# Designing a nanobody against a Clan AA aspartic protease

The target, a Clan AA aspartic protease from Cytophagia: MAQIYSFIRESDEDLIVISAQIGNSIVEMVLDTGASHTFIDFGILIKEGYRLSDSKGLVAVETANGVIYANKFEISGIAALGIKKQGFELTSYLFDDPQGEYRGVIGLDFLIDAEICINLKTNTLKRL

The starting nanobody, numbered sequentially like the target: EVQLVESGGGLVQAGGSLRLSCVASGIILEYYSIAWYRQPPGNERDWVATILGSRINYADSVKGRFTVSRDNAKNTLYLQMNSLEPEDTATYYCWDNLNGIWGQGTLVTVSS

A model of the two together, with the target as the first chain:
């Protein structure tokens, strides 16, 4: 049975925002099919009990202003859009200023096995 | 384990009002993205409204007539339906928009 999720997008200038669960934290995240890696603000990982010493190493991340290096973490669980993954590897770095209303990005690595259809007219996402 | 239980459905005349409830267990509604959907007889389920935190989005077909509210102390989501029309006839479902879990549904019949 196809499942239909809704997302928050209040204007044509807004990103697709969904809720996700990282451990015990429910956070708002941007769904970004242009991102290869899932990212979470390190403040969320600290709240969930992770420390920099838990890093599995660095990964290069391409940005508009060049390459940065972010720490990789294996987290016990992440859920969004009815998808649950355990032992999931994501990237994180600490920034000193929240940029907006969301705390991370869901990238293609989370979505790799999903078939999805996005409807921007109804602000819904169907999982097939 | 997440469970969603809808109630408040019934028969109502066109132009009338009805209030549906969705009682949740296994999640705290205040923190979750929860939605109302409806399934008209012989049709697919249609999105009605979603609440996340303090933000609420409505389908165009129900804007101005339906209102979502939440009682955090009772862990209950409400759908206030006003100015009901026969095309609002459907089984109404509560939906956990994060975990992908449906309630059992409550039938609303709007007579002309």

All structures and binding outcomes here come from computer prediction, not from experiments.

## Trial 1: I56->T, N99->L

Q: Can the I56->T, N99->L variant be expected to out-bind the starting design?

A: No, it falls far short, with no reliable pose. The binder's I56 in CDR2 has no lasting target contact, and its N99 in CDR3 only grazes target Y5, G82 and K84. Such sparse contacts do not explain the loss. The starting sequence remains the working design.

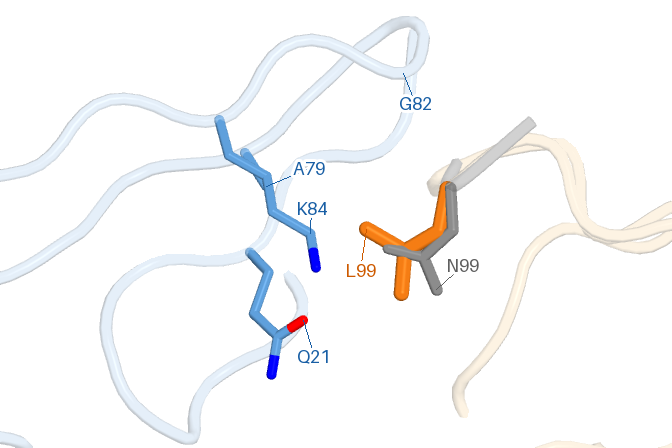
N99->L near target Q21, A79, G82 and K84, with the old side chain gray, the new one orange and target residues blue. The close-ups each come from a single predicted structure, whose polar contacts are dashed; some don't hold up in repeat predictions, and the text doesn't count them.

## Trial 2: Y32->K, L52->Y, L98->I

Q: Are Y32->K, L52->Y and L98->I predicted to improve on the working design?

A: Yes, greatly, and all three carry forward. In CDR1, binder position 32 trades packing against target I26 for a hydrogen bond to Q21. In CDR2, L52 rests against target I8 and E28, whereas Y52 lies along S6, F7 and I8, hydrogen-bonding to S6 and the backbone of S6 and F7. Tyrosine's ring and hydroxyl plausibly suit this mix of greasy and polar surface.

In CDR3, I98 gives up leucine's contacts with target A20 and Q21, keeps S19, I26 and A79, and adds a backbone hydrogen bond with L81 to the one with G82. Elsewhere, binder W102 gains a hydrogen bond to the backbone of target A2, and binder R55 loses its salt bridge with target E28. No single change can claim the credit.

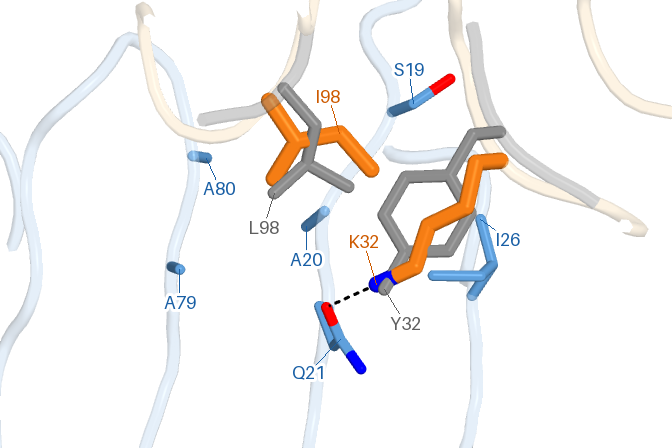
L98->I and Y32->K beside target S19, A20, Q21, I26 and A79.

## Trial 3: K32->E, R55->Y, D96->Y

Q: Is the K32->E, R55->Y, D96->Y variant expected to bind worse?

A: Yes, much worse, with no dependable pose. In the working design, binder R55 in CDR2 leans on target I8 and forms salt bridges with E10 and E101, which neutral tyrosine cannot make. The binder also reverses the charge of K32, the partner of target Q21, and enlarges D96, which brushes target Y5. Lost charge pairing is one plausible cause.

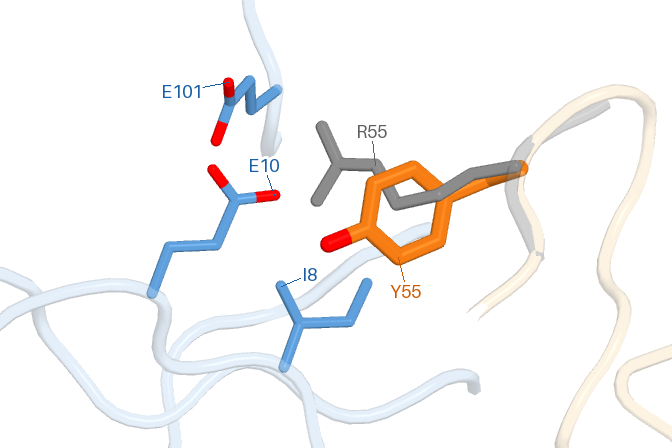
R55->Y overlaid on the working design's pose, near target I8, E10 and E101.

## Trial 4: S33->M, N97->Q, I98->K

Q: Could S33->M, N97->Q and I98->K tighten the predicted hold?

A: No, it is far looser, and no clear pose emerges. Binder N97 in CDR3 rests on target Y5 and hydrogen-bonds to S6 and its backbone, a geometry that longer glutamine may overshoot. K98 would bring a charge to the greasy target residues I26 and A79, while M33 adds bulk where serine skims target S19.

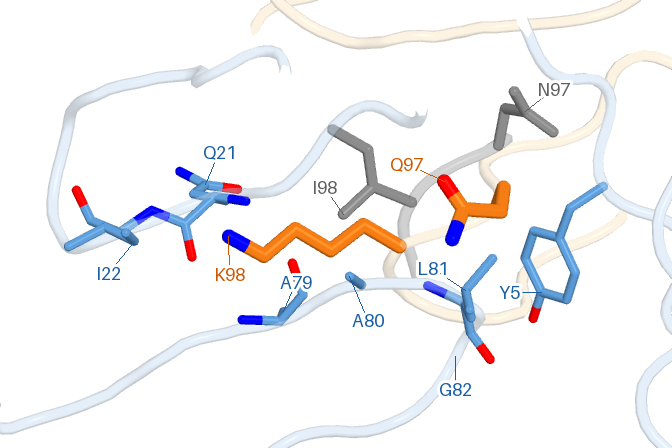
I98->K and N97->Q overlaid on the working design's pose, near target Y5, Q21, A79 and G82.

## Trial 5: Y52->L, N97->D, I98->L

Q: Were the binder to carry Y52->L, N97->D and I98->L, how would it fare?

A: Likely far worse, as the model settles on no pose. Binder positions 52 and 98 revert to leucine, removing the tyrosine hydroxyl. Aspartate matches N97 in size, but its charged side chain cannot donate a hydrogen bond, which may matter beside the backbone of target S6.

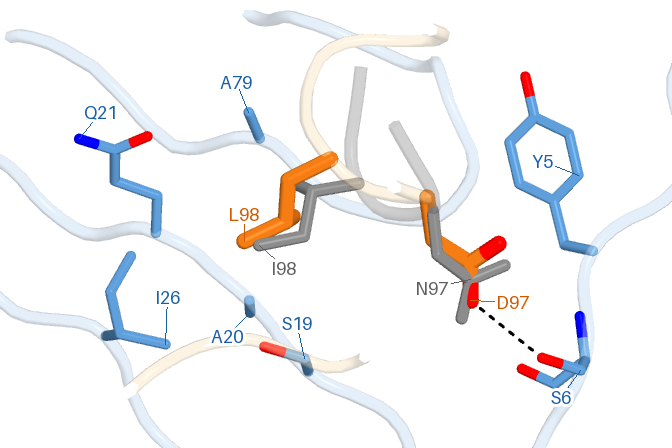
I98->L and N97->D beside target Y5, S6, S19, I26 and A79.

## Trial 6: I98->F, G100->S

Q: Is the I98->F, G100->S variant predicted to bind more tightly or more loosely?

A: Far more loosely, without a convincing pose. A phenyl ring may fit poorly where binder I98 nestles against target S19, I26 and A79. Binder G100 only brushes target Y5 and G82, but serine could restrict the turn that glycine allows CDR3.

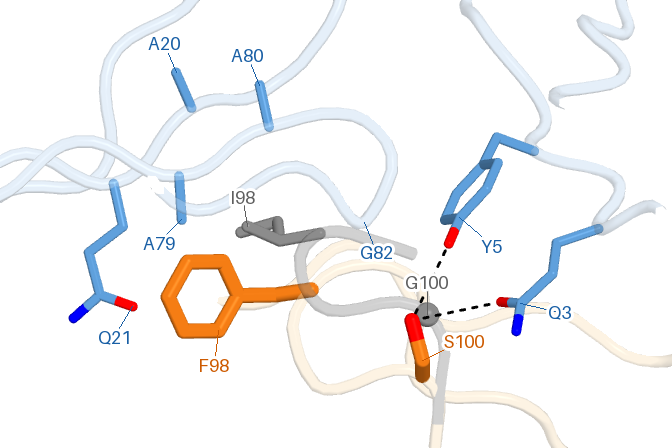
I98->F and G100->S near target Y5, Q21, A79 and G82.

## Trial 7: N57->W, N97->V

Q: Can the N57->W, N97->V variant out-bind the working design in the model?

A: No, it falls far short and has no trustworthy pose. Valine at binder position 97 lacks the amide for hydrogen bonding to target S6. Tryptophan also puts a large ring in CDR2, where N57 just reaches target I8. Either could be responsible.

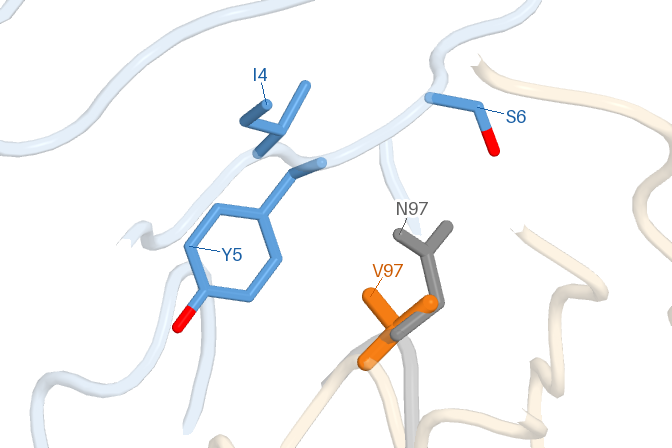
N97->V overlaid on the working design's pose, beside target I4, Y5 and S6.

## Trial 8: Y52->F, N97->D, I98->L

Q: Is the Y52->F, N97->D, I98->L variant a predicted improvement?

A: No, a large step backward, again without a reliable pose. It differs from trial 5 only in keeping a ring at binder position 52. That ring, lacking a hydroxyl to offer target S6 and F7, does not rescue a binder carrying D97 and L98.

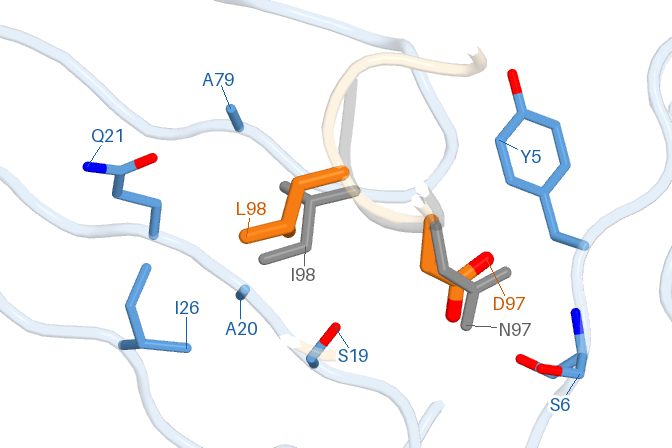
I98->L and N97->D near target Y5, S6, Q21 and A79.

## Trial 9: T50->W, N97->H, G100->Y

Q: Is the T50->W, N97->H, G100->Y variant expected to bind worse?

A: Yes, far worse, and its placement is unresolved. Binder T50 in CDR2 and N97 both hydrogen-bond to target S6, and both become bulkier rings, as does G100 near target Y5 and G82. Crowding along this target strand is a reasonable guess.

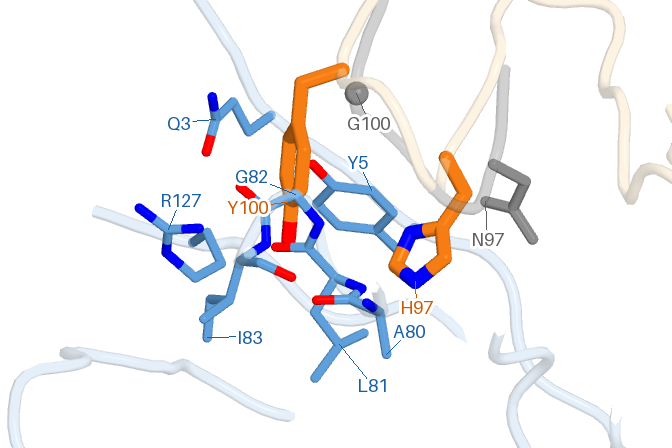
N97->H and G100->Y overlaid on the working design's pose, near target Q3, Y5, L81 and G82.

## Trial 10: Y31->E, Y52->L, I98->L

Q: Could Y31->E, Y52->L and I98->L give a tighter predicted hold?

A: No, a looser one, though a pose survives. Binder L52 touches target I8, I18, S19 and E28 but loses tyrosine's hydrogen bonds. Binder L98 gains target A20 and Q21 while losing I26 and the backbone bond with L81. Binder position 31 grazes target I26 either way, and R55 regains its bridge to target E28.

The lost hydrogen bonds may explain the decline. Trial 5 shares both leucines and fares worse still, casting suspicion on its D97, although position 31 also differs.

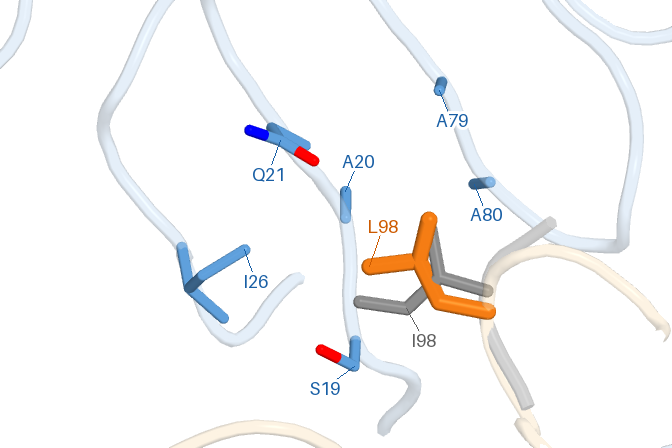
I98->L beside target S19, A20, Q21, I26 and A79.

## Trial 11: Y52->I, R55->L

Q: Were the binder to carry Y52->I and R55->L, how would it compare?

A: Likely far worse. Binder I52 still touches target F7 and I8, L55 still touches I8, and binder T50 adds packing against target S6. However, tyrosine's hydrogen bonds and arginine's salt bridges with target E10 and E101 all vanish. Greasy contact alone appears insufficient here.

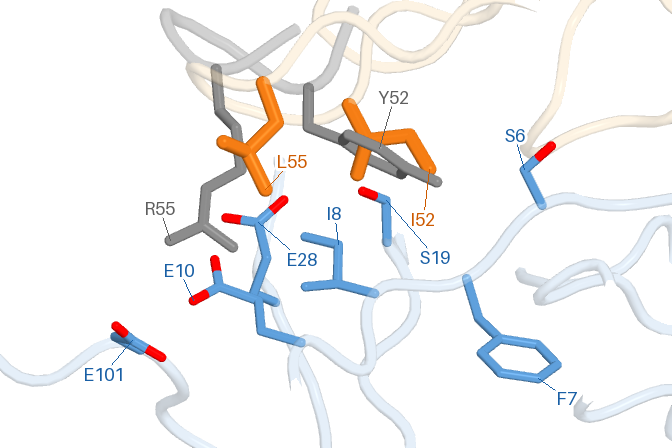
Y52->I and R55->L near target S6, F7, I8, E10 and E101.

## Trial 12: W95->F, I98->M

Q: Should the W95->F, I98->M variant bind more tightly or more loosely in the model?

A: Much more loosely, with no settled pose. Binder W95 in CDR3 covers target Q3, I4 and Y5 and hydrogen-bonds to the I4 backbone. Phenylalanine is smaller and has no ring NH, while flexible methionine may fit target I26 and A79 less snugly than isoleucine.

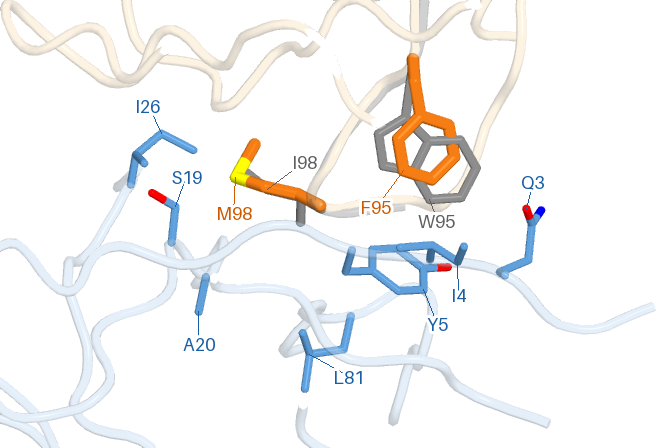
I98->M and W95->F near target Q3, I4, Y5, S19 and I26.

## Trial 13: K32->H, W95->I, I98->P

Q: Can the K32->H, W95->I, I98->P variant be expected to out-bind the working design?

A: No, it falls far short and finds no credible pose. Proline lacks a backbone NH, so it could disrupt binder position 98's bonds with target L81 and G82. The binder also loses W95's broad ring, and its shorter H32 may not reach target Q21.

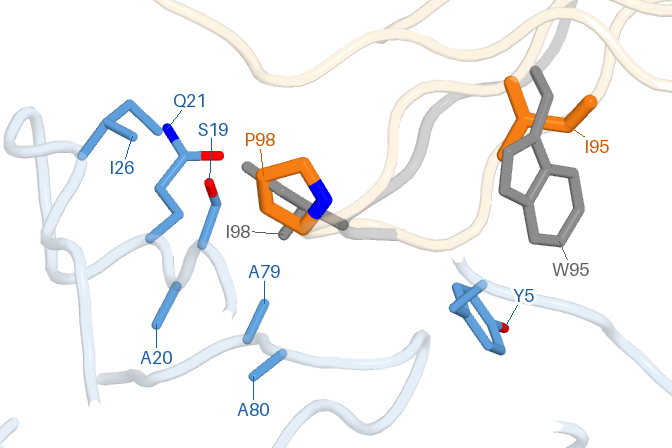
I98->P and W95->I near target Y5, S19, I26 and A79.

## Trial 14: Y52->L, R55->L

Q: Are Y52->L and R55->L predicted to improve binding?

A: No, they are a large step backward, leaving no reliable pose. As in trial 11, the binder loses the hydroxyl facing target S6 and F7 and the charge facing E10 and E101. Both results suggest that CDR2 needs polar groups here.

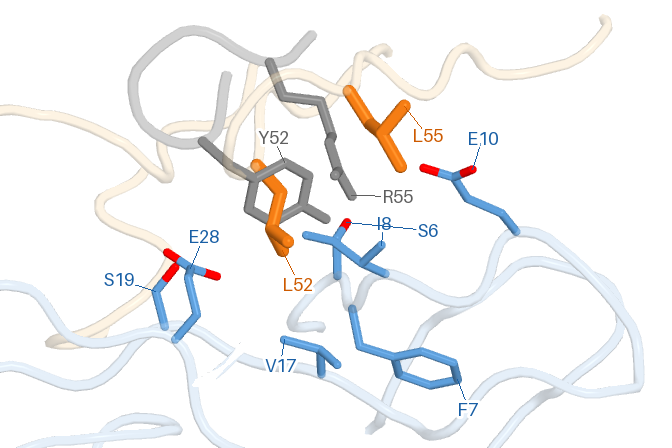
Y52->L and R55->L near target S6, F7, I8 and E10.

## Trial 15: S33->P, N57->Q

Q: Is the S33->P, N57->Q variant expected to bind worse?

A: No, better, and it becomes the working design. Binder P33 sits against target S19, which serine only skims, and may stiffen CDR1. Binder Q57 lightly touches target E10 as well as I8. Binder I98 also adds contacts with target A20 and Q21, so closer packing may explain the pair's gain.

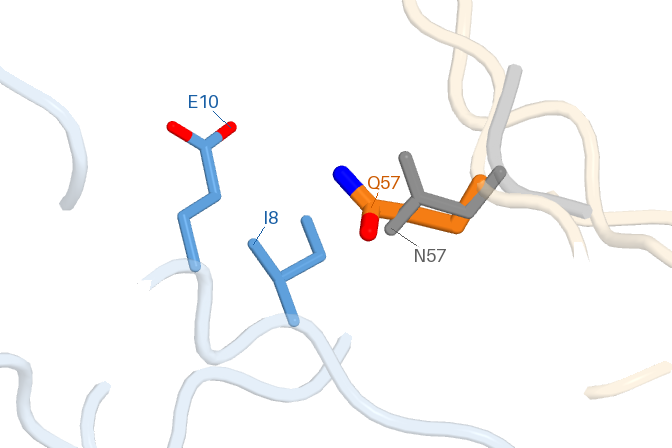
N57->Q near target I8 and E10.

## Trial 16: E30->G, A35->L, W95->S

Q: Could E30->G, A35->L and W95->S tighten the predicted hold?

A: No, they loosen it. Binder S95 hydrogen-bonds to target Q3 but gives up tryptophan's packing, and both it and binder Y37 lose bonds to the backbone of target I4. Binder L35 and R45 newly touch target Y5 and I4 respectively, perhaps compensating in part. Binder position 30 has no lasting contact either way.

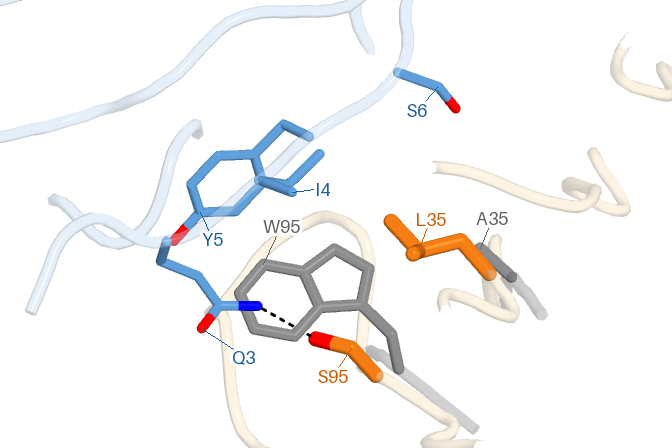
W95->S and A35->L beside target Q3, I4, Y5 and S6.

## Trial 17: L29->I, A35->L, N99->Q

Q: Were the binder to carry L29->I, A35->L and N99->Q, how would it fare?

A: Likely far worse, despite new contacts. Binder Q99 packs against and hydrogen-bonds to target K84, which asparagine only grazes. The binder's Y52 gains a bond to target E28, and its N97 gains packing on S6. Binder L35 merely brushes target S6, and I29 makes no lasting contact.

Meanwhile, binder P33 loses its packing on target S19, and W47 loses S6 and T124. The nanobody may sit less well overall, though the cause is uncertain.

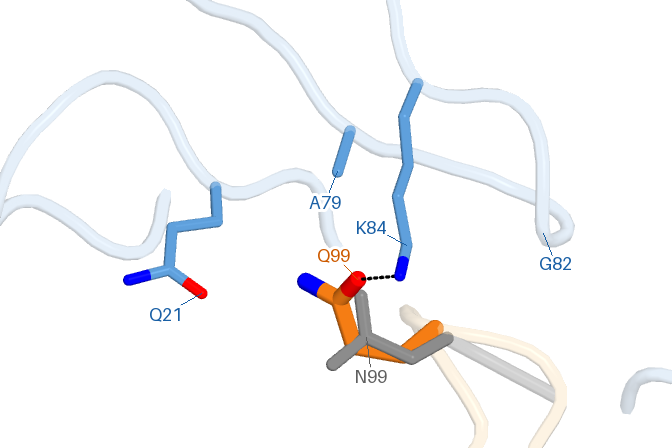
N99->Q near target Q21, A79, G82 and K84.

## What this target wants

The best design is that of trial 15, carrying Y32->K, S33->P, L52->Y, N57->Q and L98->I. It has a confidently modelled interface and is predicted to bind far better than the start.

Its sequence: EVQLVESGGGLVQAGGSLRLSCVASGIILEYKPIAWYRQPPGNERDWVATIYGSRIQYADSVKGRFTVSRDNAKNTLYLQMNSLEPEDTATYYCWDNINGIWGQGTLVTVSS

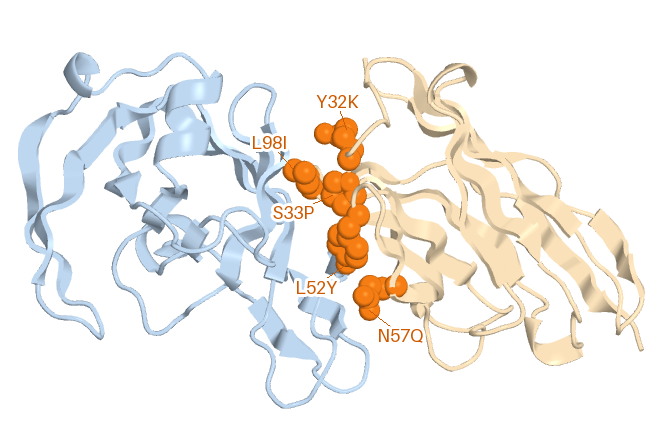
The final complex, with the target pale blue, the binder pale orange and side chains that differ from the start as orange spheres.

The predictions favor a binder that combines packing with hydrogen bonds along the target's Q3 to I8 stretch. The binder's aromatic Y37 and W95 bond to the backbone of target I4, and its W47 covers target S6 and T124. Its small polar T50 and N97 meet target S6, as does Y52, which also bonds to the F7 backbone.

On either side, they favor a positive binder R55 facing target E10 and E101, and a compact, branched I98 against target S19 to Q21, I26 and A79, with its backbone free to bond to L81 and G82. The binder's long, polar K32 and rigid P33 complete that patch at target Q21 and S19.

The predictions disfavor variants that strip the polar groups from binder positions 52 and 55, shrink W95, replace N97 or G100, or put a charge, ring or proline at 98. Because every trial combines changes, each single-position preference remains an inference.